# Tuning a nanobody against a Shewanella VOC family protein

The target is a VOC family protein from Shewanella, possibly a single domain of it, and the binder is a 115-residue nanobody.

Target sequence: MKLNLLGLDHIVLLCADVGVMEHFYVEVLGCSVARRTESLLQLRAGTALIDLKPATFLPAQSRLDHFCLQYQPVAEQALLAHLDAHKVPRGEFESRFGAQGQGLSLYIQDPEGNRIELKPSSGA

Starting nanobody: QVQLVESGGGLVQAGGSLRLSCAASGFDIRYNNMYWYRQAPGKEREWVAAINAVGGYTEYADSVKGRFTISRDNAKNTVYLQMNSLKPEDTAVYYCYVRGVYDYWGQGTQVTVSA

Structure prediction before any mutation:
């Protein structure tokens, strides 16, 4: 028997401030609210969810270096202007290998310091 | 540009105290986890302490728990490491570190603890 994985279903981010994180993922990154409960906010990012979970203890150390979100291609200057208008910490476009191969991508940070890679879909 | 500048190192006798400072520029420490690492001669760099971006939660390596305290002053954009009850094995170059958009390290400050 061989297990056939179909993709990443969701990730869960522990949050000190779910409201601040919600604003960022919804208003800056364009996620939508998929589900809200008393203990969890689930945001839709394409075919996957990003869950925002309030935490009473947040380790200062993380073993997750970053995660990557694919976006529908737009002009690089337009994305940079959008991020700068929202004062999002960001790097520069650099060539990186991802699930759809080599291409330019960008590192950013969310309000609680998680490193996120933004990589346009190649359609390949 | 992100810059981290450590200061406050020096020579101290065992049992003494020092306070290290890490002045940050080019980003807001309020929204970033901040770290102290150290590297003794001939050894690998090791984690010492961390302070969380939000909530101010702190973590320490077992070797320094109860003796070292990490703190921050957001108005000065500065992180501190208060080192009490210093031992000769605490002798090292101490580095400030942030895991931001990229990894950023300070140049380090030497702490020497004499017997």
């Amino acid at each position: 028997m061989k297990l056939n994985l179909l993709g990443l279903d969701h990730i869960v981010l522990l949050c000190a401030d779910v409201g601040v994180m919600e604003h960022f993922y919804v208003e800056v990154l364009g996620c939508s609210v998929a589900r809200r409960t008393e203990s969890l906010l689930q945001l839709r990012a394409g075919t996957a969810l990003i869950d925002l979970k309030p935490a009473t203890f947040l380790p200062a150390q993380s073993r997750l270096d970053h995660f990557c979100l694919q976006y529908q291609p737009v002009a690089e200057q337009a994305l940079l202007a959008h991020l700068d208008a929202h004062k999002v910490p960001r790097g520069e476009f650099e060539s990186r290998f991802g699930a759809q191969g080599q291409g330019l991508s960008l590192y950013i940070q969310d309000p609680e310091g998680n490193r996120i890679e933004l990589k346009p879909s190649s359609g390949a | 540009q992100v810059q981290l500048v450590e200061s406050g190192g020096g020579l101290v006798q065992a049992g003494g105290s020092l306070r290290l400072s890490c002045a940050a520029s080019g980003f807001d420490i309020r929204y970033n986890n901040m770290y102290w690492y150290r590297q003794a001669p001939g050894k690998e760099r090791e984690w010492v302490a961390a302070i969380n971006a939000v909530g101010g939660y702190t973590e320490y390596a077992d070797s320094v728990k109860g003796r070292f305290t990490i703190s921050r002053d957001n108005a000065k954009n500065t992180v501190y490491l208060q080192m009490n009850s210093l031992k000769p094995e605490d002798t090292a170059v101490y580095y400030c570190y942030v895991r931001g958009v990229y990894d950023y390290w300070g140049q380090g400050t030497q702490v020497t603890v004499s017997a």

All structures and binding effects here are computed predictions, not measurements. Numbering is sequential along each chain, with no antibody scheme.

The starting design spans two areas. CDR2, part of CDR1 and framework Trp47 meet the target loop from Thr56 to Gln61. CDR3 lies against target Pro89 to Glu94, Tyr107, Gln109 and Arg115, and also reaches target Asp65. Each mutant is built on, and compared with, the best design so far, called the reference.

## The target loop and neighbouring strands

A50W+Y57A changes two CDR2 residues: Ala50 rests on target Ala60, while Tyr57 leans on target Leu58 and hydrogen-bonds to the target's Thr56 backbone. The prediction is a large regression from the reference. Trp50 reaches target Pro59 and Ala60, but Ala57 has no lasting contact, and binder Asn33 loses its bond to the loop. Crowding at 50, a gap at 57, or both could be responsible.

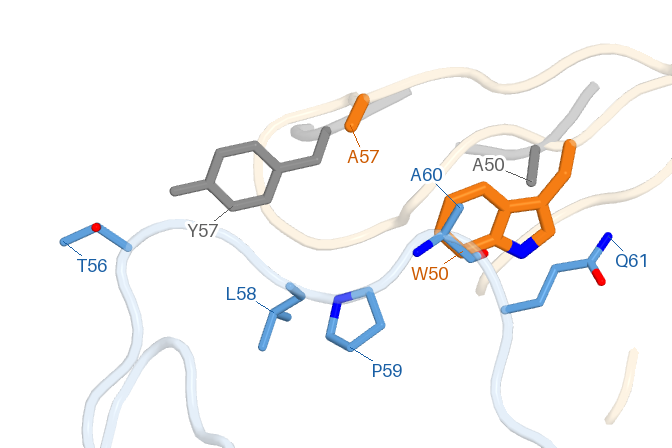
A50W+Y57A beside target Thr56 and Leu58 to Gln61, with old side chains gray, new ones orange and target residues blue. In every panel, a dashed line is a polar contact in that particular model; the text counts only contacts that most of the models share.

Y31W+N32D alters CDR1, where Tyr31 grazes target Pro111 to Gly113 and Asn32 hydrogen-bonds to target Gln109. The predicted call is reduced binding. Trp31 remains peripheral and Asp32 keeps the bond, so the contacts do not explain the loss.

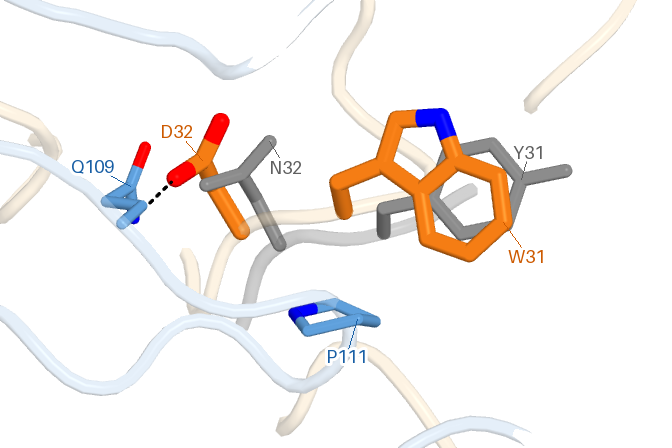
Y31W+N32D near target Gln109 and Pro111.

Y57F+G100K removes the Tyr57 hydroxyl at the target loop and adds a side chain to Gly100, whose backbone bonds to target Arg115. The mutant is modelled as a compromised binder. Phe57 now meets the target's own Phe57, and Lys100 keeps the backbone bond, but binder Asn32 lets go of target Gln109. A long, positive side chain may sit poorly so near an arginine.

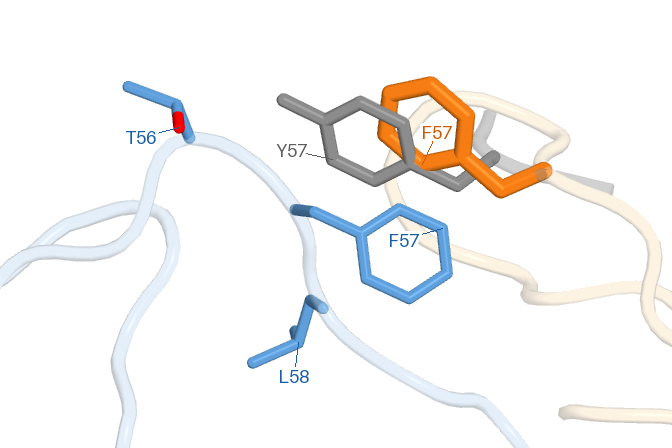
Y57F with target Thr56, Phe57 and Leu58.

N33D+A50S+N52G+V101N touches both areas. Asn33, Ala50 and Asn52 all contact target Ala60, and Val101 nestles among target Pro89, Arg90 and Tyr107 to Gln109. The computed verdict is a severely impaired binder. No reliable placement emerges, so blame cannot be assigned, though a polar Asn101 plausibly suits that largely nonpolar seat poorly.

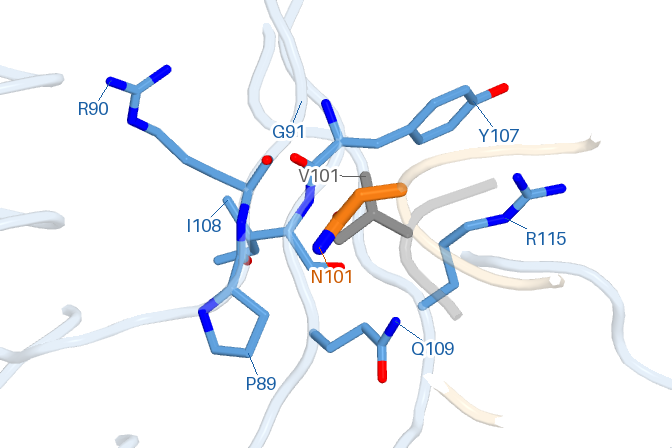
V101N among target Pro89 to Gly91, Tyr107 to Gln109 and Arg115.

## CDR1 and the tip of CDR3

N33R+G100A replaces Asn33, bonded to the target's Ala60 backbone, and Gly100, bonded to target Arg115. This binder is predicted to engage the target more tightly than the reference does. Arg33 bonds to the backbone of target Pro59 and Ala60 and lies along target Gln61 and Ser62, while Ala100 keeps its bond. Arginine's reach may help, although the two mutations are not separated. Both carry forward into the new reference.

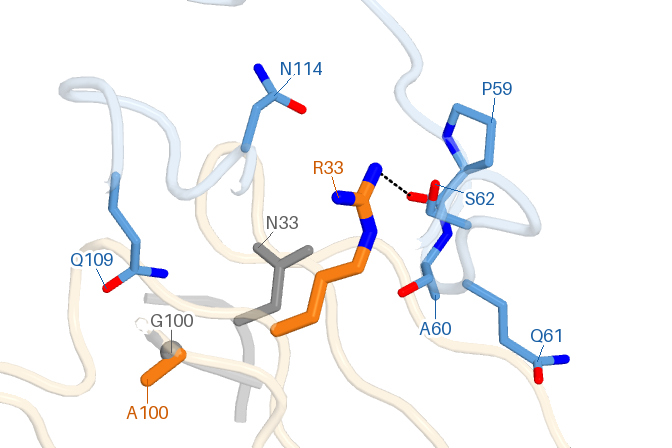
N33R+G100A with target Pro59 to Ser62, Gln109 and Asn114.

V101W+Y102L changes the CDR3 tip. Val101 sits against target Pro89, Arg90, Tyr107 and Gln109; Tyr102 lies on target Gly91 and Tyr107 and hydrogen-bonds to target Glu92, Glu94 and Arg115. The model indicates a regression. Trp101 loses target Gln109, Leu102 retains only target Tyr107, and binder Arg33 loosens its hold. Leucine cannot supply tyrosine's side-chain hydrogen bonds, which is one likely cost.

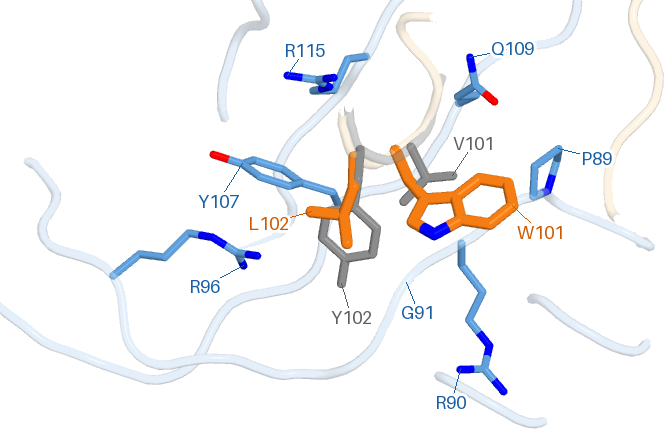
V101W+Y102L with target Pro89 to Gly91, Arg96, Tyr107, Gln109 and Arg115.

R33N+Y102G shortens the arginine lying along the target loop and removes the ring resting on target Tyr107. The predicted call is sharply reduced binding. Asn33 holds only target Ala60, Gly102 keeps just a backbone bond to target Arg115, and binder Val101 slips off target Pro89. Since the starting design also has Asn33, the missing tyrosine probably accounts for much of the drop.

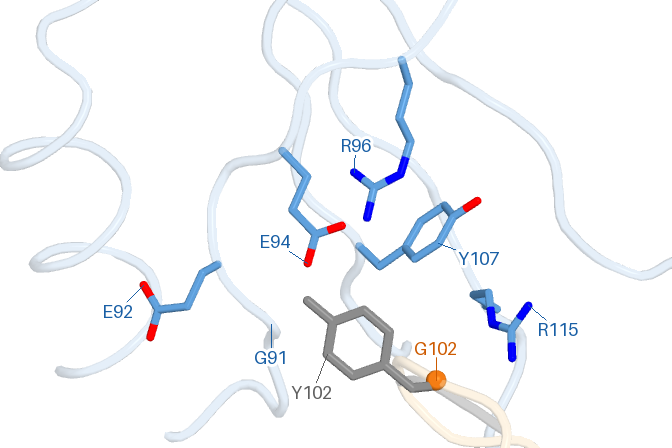
Y102G with target Gly91, Glu92, Glu94, Arg96, Tyr107 and Arg115.

## The rim and the central contacts

Y31H+V54P changes Tyr31, now paired backbone to backbone with target Gly113, and Val54, which touches target Ala16. The mutant is modelled as roughly equivalent to the reference, which stays. His31 keeps the backbone bond and Pro54 shifts to target Leu58, apparently trading one small nonpolar contact for another.

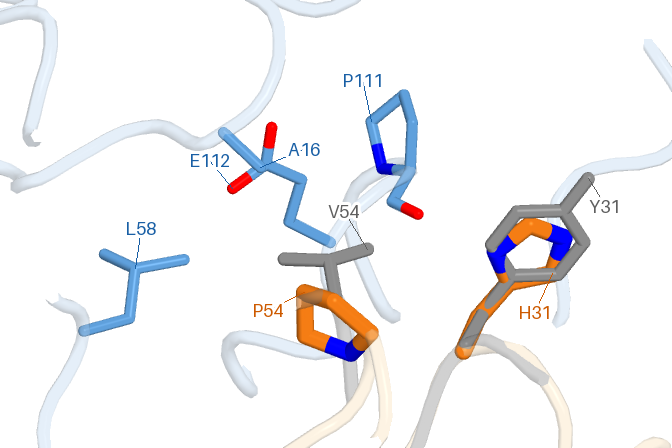
Y31H+V54P near target Ala16, Leu58, Pro111 and Glu112.

Y35R+Y57F replaces Tyr35, which brushes target Ala60 to Ser62, and Tyr57, which rests on target Leu58. The computed verdict is an impaired binder. Phe57 spreads across target Thr56 to Leu58, but Arg35 makes little contact and binder Arg33 loses its backbone bonds to the loop. Two nearby arginines may interfere with each other.

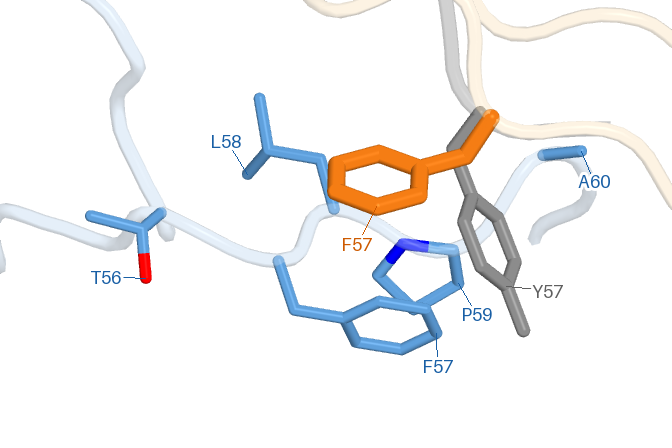
Y57F against target Thr56 to Ala60.

Y31F+A100D changes two residues that bond through their backbones, to target Gly113 and Arg115 respectively. This binder is expected to engage far less tightly than the reference, and it cannot be placed with confidence. Aspartate might seem a natural partner for arginine, but position 100 may lack the room or water exposure a charge needs. The share due to Phe31 is unknown.

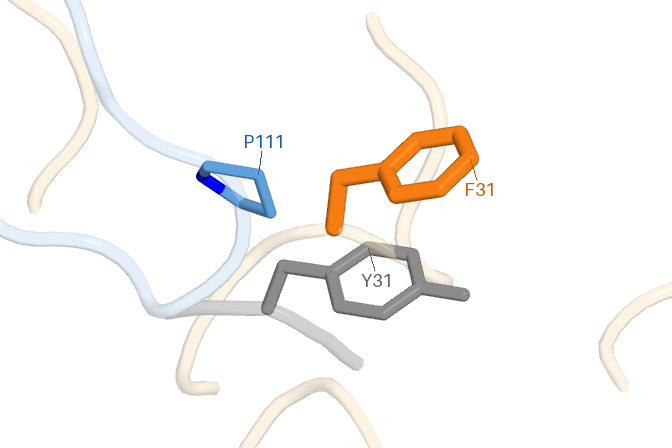
Y31F beside target Pro111.

In D28T+N52S+R99P+A100G, Asp28 has no lasting contact, Asn52 holds target Leu58 to Ala60, Arg99 bonds to target Ser62 and forms a salt bridge with target Asp65, and Ala100 bonds to target Arg115. The prediction is a large regression, with no dependable structure. Proline restricts the backbone and may distort CDR3, though it is not tested alone.

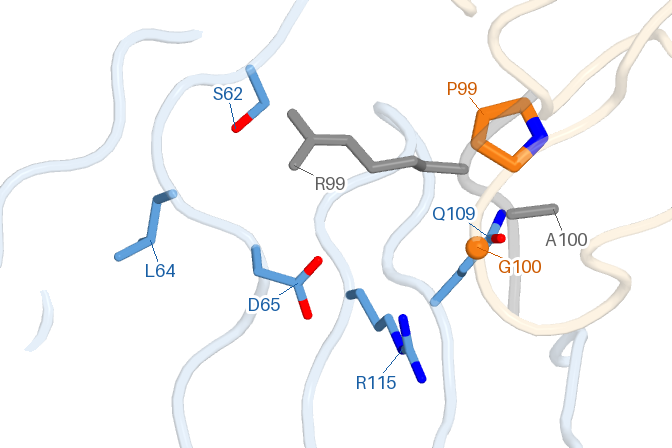
R99P+A100G with target Ser62, Leu64, Asp65, Gln109 and Arg115.

Y31W+Y35N+I51V+Y102W alters Tyr31 at target Gly113, Tyr35 and Ile51 at the fringe of the target loop, and Tyr102 between target Glu94 and Tyr107. The predicted call is greatly reduced binding, and the binding position is uncertain. Tryptophan is bulkier than tyrosine and lacks its hydroxyl, so position 102 is one suspect.

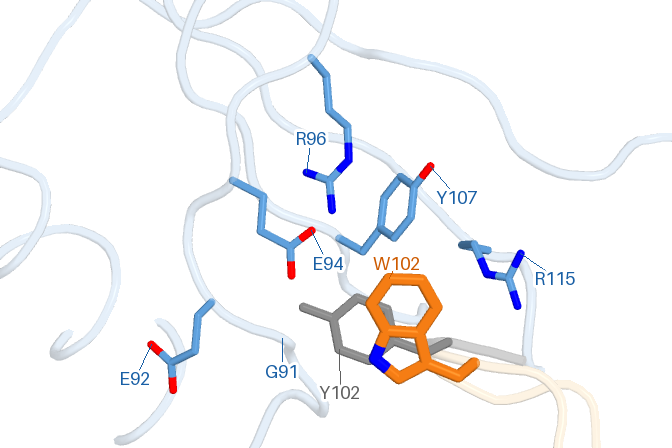
Y102W with target Gly91, Glu92, Glu94, Arg96, Tyr107 and Arg115.

## CDR3 around target Tyr107 and Arg115

Y31H+Y57L+V101E+D103E changes Tyr31 at target Gly113, Tyr57 on target Leu58, Val101 beside target Tyr107, and Asp103, which forms a salt bridge with target Arg115. The mutant is modelled as a badly compromised binder without a trustworthy placement. His31 was tolerated earlier, and burying a charge at 101 seems the likeliest of the remaining causes.

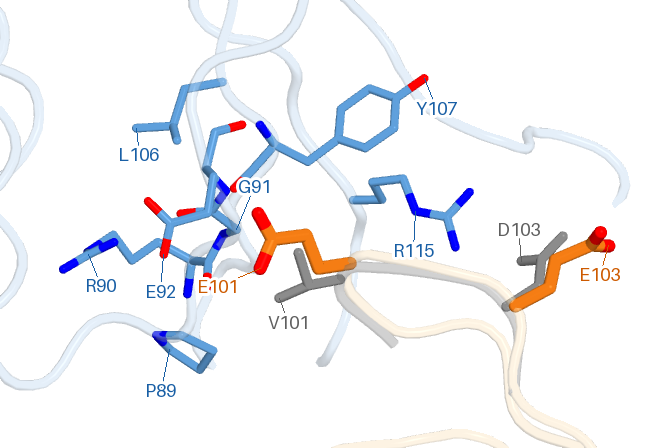
V101E+D103E laid onto the reference's pose, with target Pro89 to Glu92, Leu106, Tyr107 and Arg115.

Y57W+V101D enlarges the ring on target Leu58 and replaces the valine between target Pro89 and Tyr107. The computed verdict is a severely impaired binder, again with no convincing complex. Asn, Glu and Asp at 101 all accompany large losses, suggesting that shedding water to enter this seat costs too much, although each comes with other mutations.

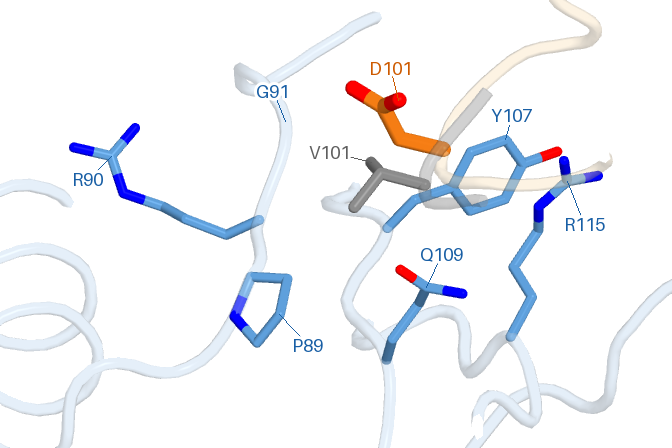
V101D laid onto the reference's pose, with target Pro89 to Gly91, Tyr107, Gln109 and Arg115.

M34S+R99F replaces Met34, which has no lasting target contact, and Arg99, the partner of target Ser62 and Asp65. This binder is predicted to engage more tightly than the reference. Phe99 lies against target Asp65 and Arg115, Ser34 stays off the target, and binder Arg33 gives up some loop contacts. A neutral ring beside target Arg115 may be worth more than a salt bridge that puts like charges close together, though Ser34 could act indirectly. The pair joins the reference.

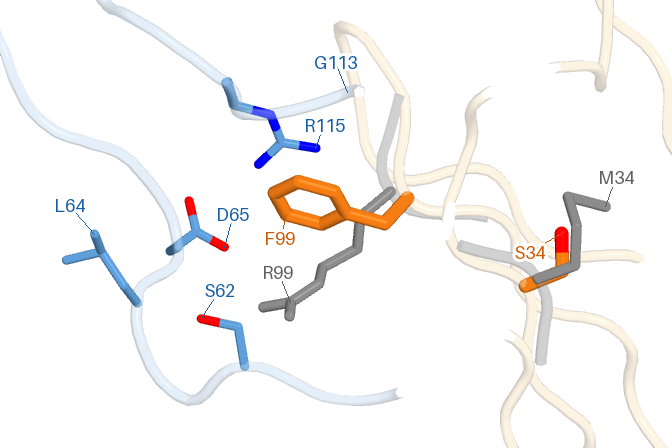
M34S+R99F with target Ser62, Leu64, Asp65, Gly113 and Arg115.

## CDR2 and position 100

N52S+A100G trims Asn52, which bonds to the backbone of target Leu58 and Pro59 and touches target Ala60, and Ala100, bonded to target Arg115. The model indicates essentially no change, so the reference stays. Ser52 keeps only the contact with target Ala60, and Gly100 keeps its bond. The asparagine's hydrogen bonds appear dispensable. The result also makes Pro99 the stronger suspect in the earlier mutant containing this pair.

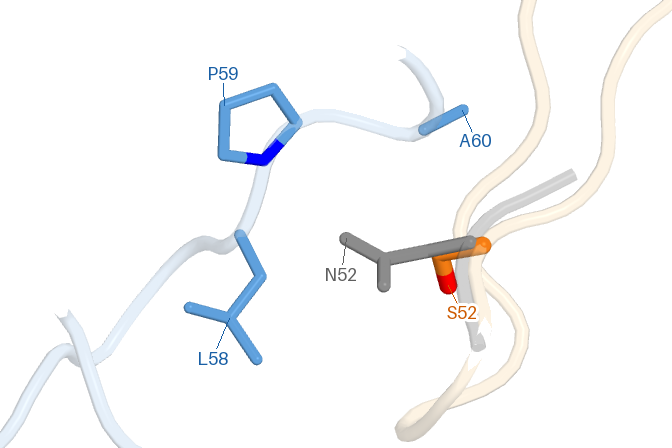
N52S beside target Leu58, Pro59 and Ala60.

D28T+Y35L+N52S+Y57F changes Asp28, off the interface, Tyr35 on target Gln61, Asn52 on target Leu58 to Ala60, and Tyr57 along target Thr56 to Leu58. The predicted call is enhanced binding. Thr28 stays clear, Leu35 skims target Gln61, Ser52 touches target Ala60, and Phe57 rests on target Phe57 and Leu58. Binder Ala50 regains its contact with target Ala60, so smaller neighbours may let the loop settle. Phe57 also appears in two mutants predicted to be weaker, so the gain belongs to the combination, which becomes the reference.

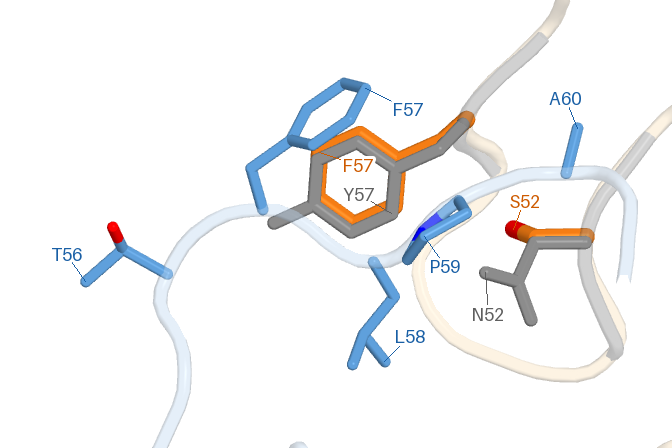
N52S+Y57F against target Thr56 to Ala60.

V54I+A100T enlarges Val54, on target Ala16 and Glu112, and Ala100, bonded to target Arg115. The mutant is modelled as a much weaker binder. Ile54 adds target Leu58 and Thr100 keeps its bond, but binder Val101 loses its backbone bond to target Gln109. The contacts explain so large a drop only poorly; a branched residue at 100 may strain CDR3.

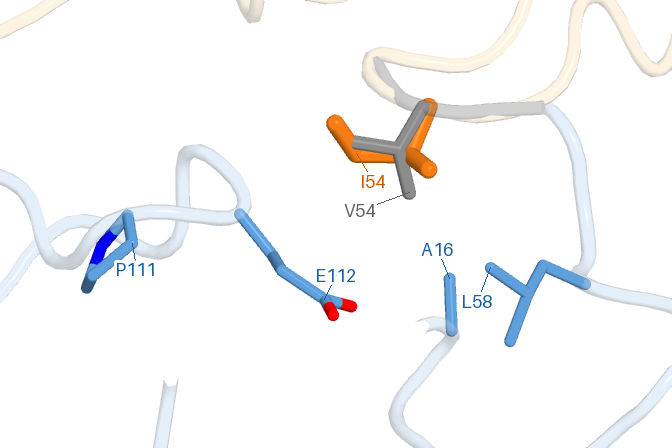
V54I with target Ala16, Leu58, Pro111 and Glu112.

## What this target wants

The best design carries D28T+N33R+M34S+Y35L+N52S+Y57F+R99F+G100A. It is predicted to bind far better than the start, with a confidently modelled interface.

Final sequence: QVQLVESGGGLVQAGGSLRLSCAASGFTIRYNRSLWYRQAPGKEREWVAAISAVGGFTEYADSVKGRFTISRDNAKNTVYLQMNSLKPEDTAVYYCYVFAVYDYWGQGTQVTVSA

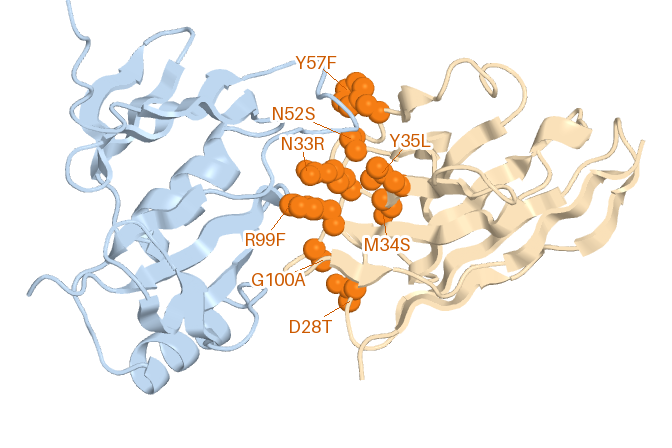
The final complex, with the target pale blue, the binder pale orange and side chains that differ from the start as orange spheres.

The predictions favor a CDR3 with Phe99 against target Asp65 and Arg115, alanine or glycine at 100, a compact nonpolar Val101 beside target Pro89 and Tyr107, and Tyr102 combining ring contact with bonds to target Glu92 and Glu94. Binder Asp103 and Asn32 provide polar links to target Arg115 and Gln109, respectively.

At the target loop, they favor small residues at binder positions 50 and 52 and phenylalanine or tyrosine at 57, supported by binder Trp47 and Glu59. Binder Arg33 arrives with a predicted gain but is not among the final contacts, so its lasting value is uncertain.

They disfavor polar or charged residues at 101, replacing Tyr102, proline at 99, and anything larger than alanine at 100. Because every mutant combines mutations, these preferences are inferences from patterns rather than isolated effects.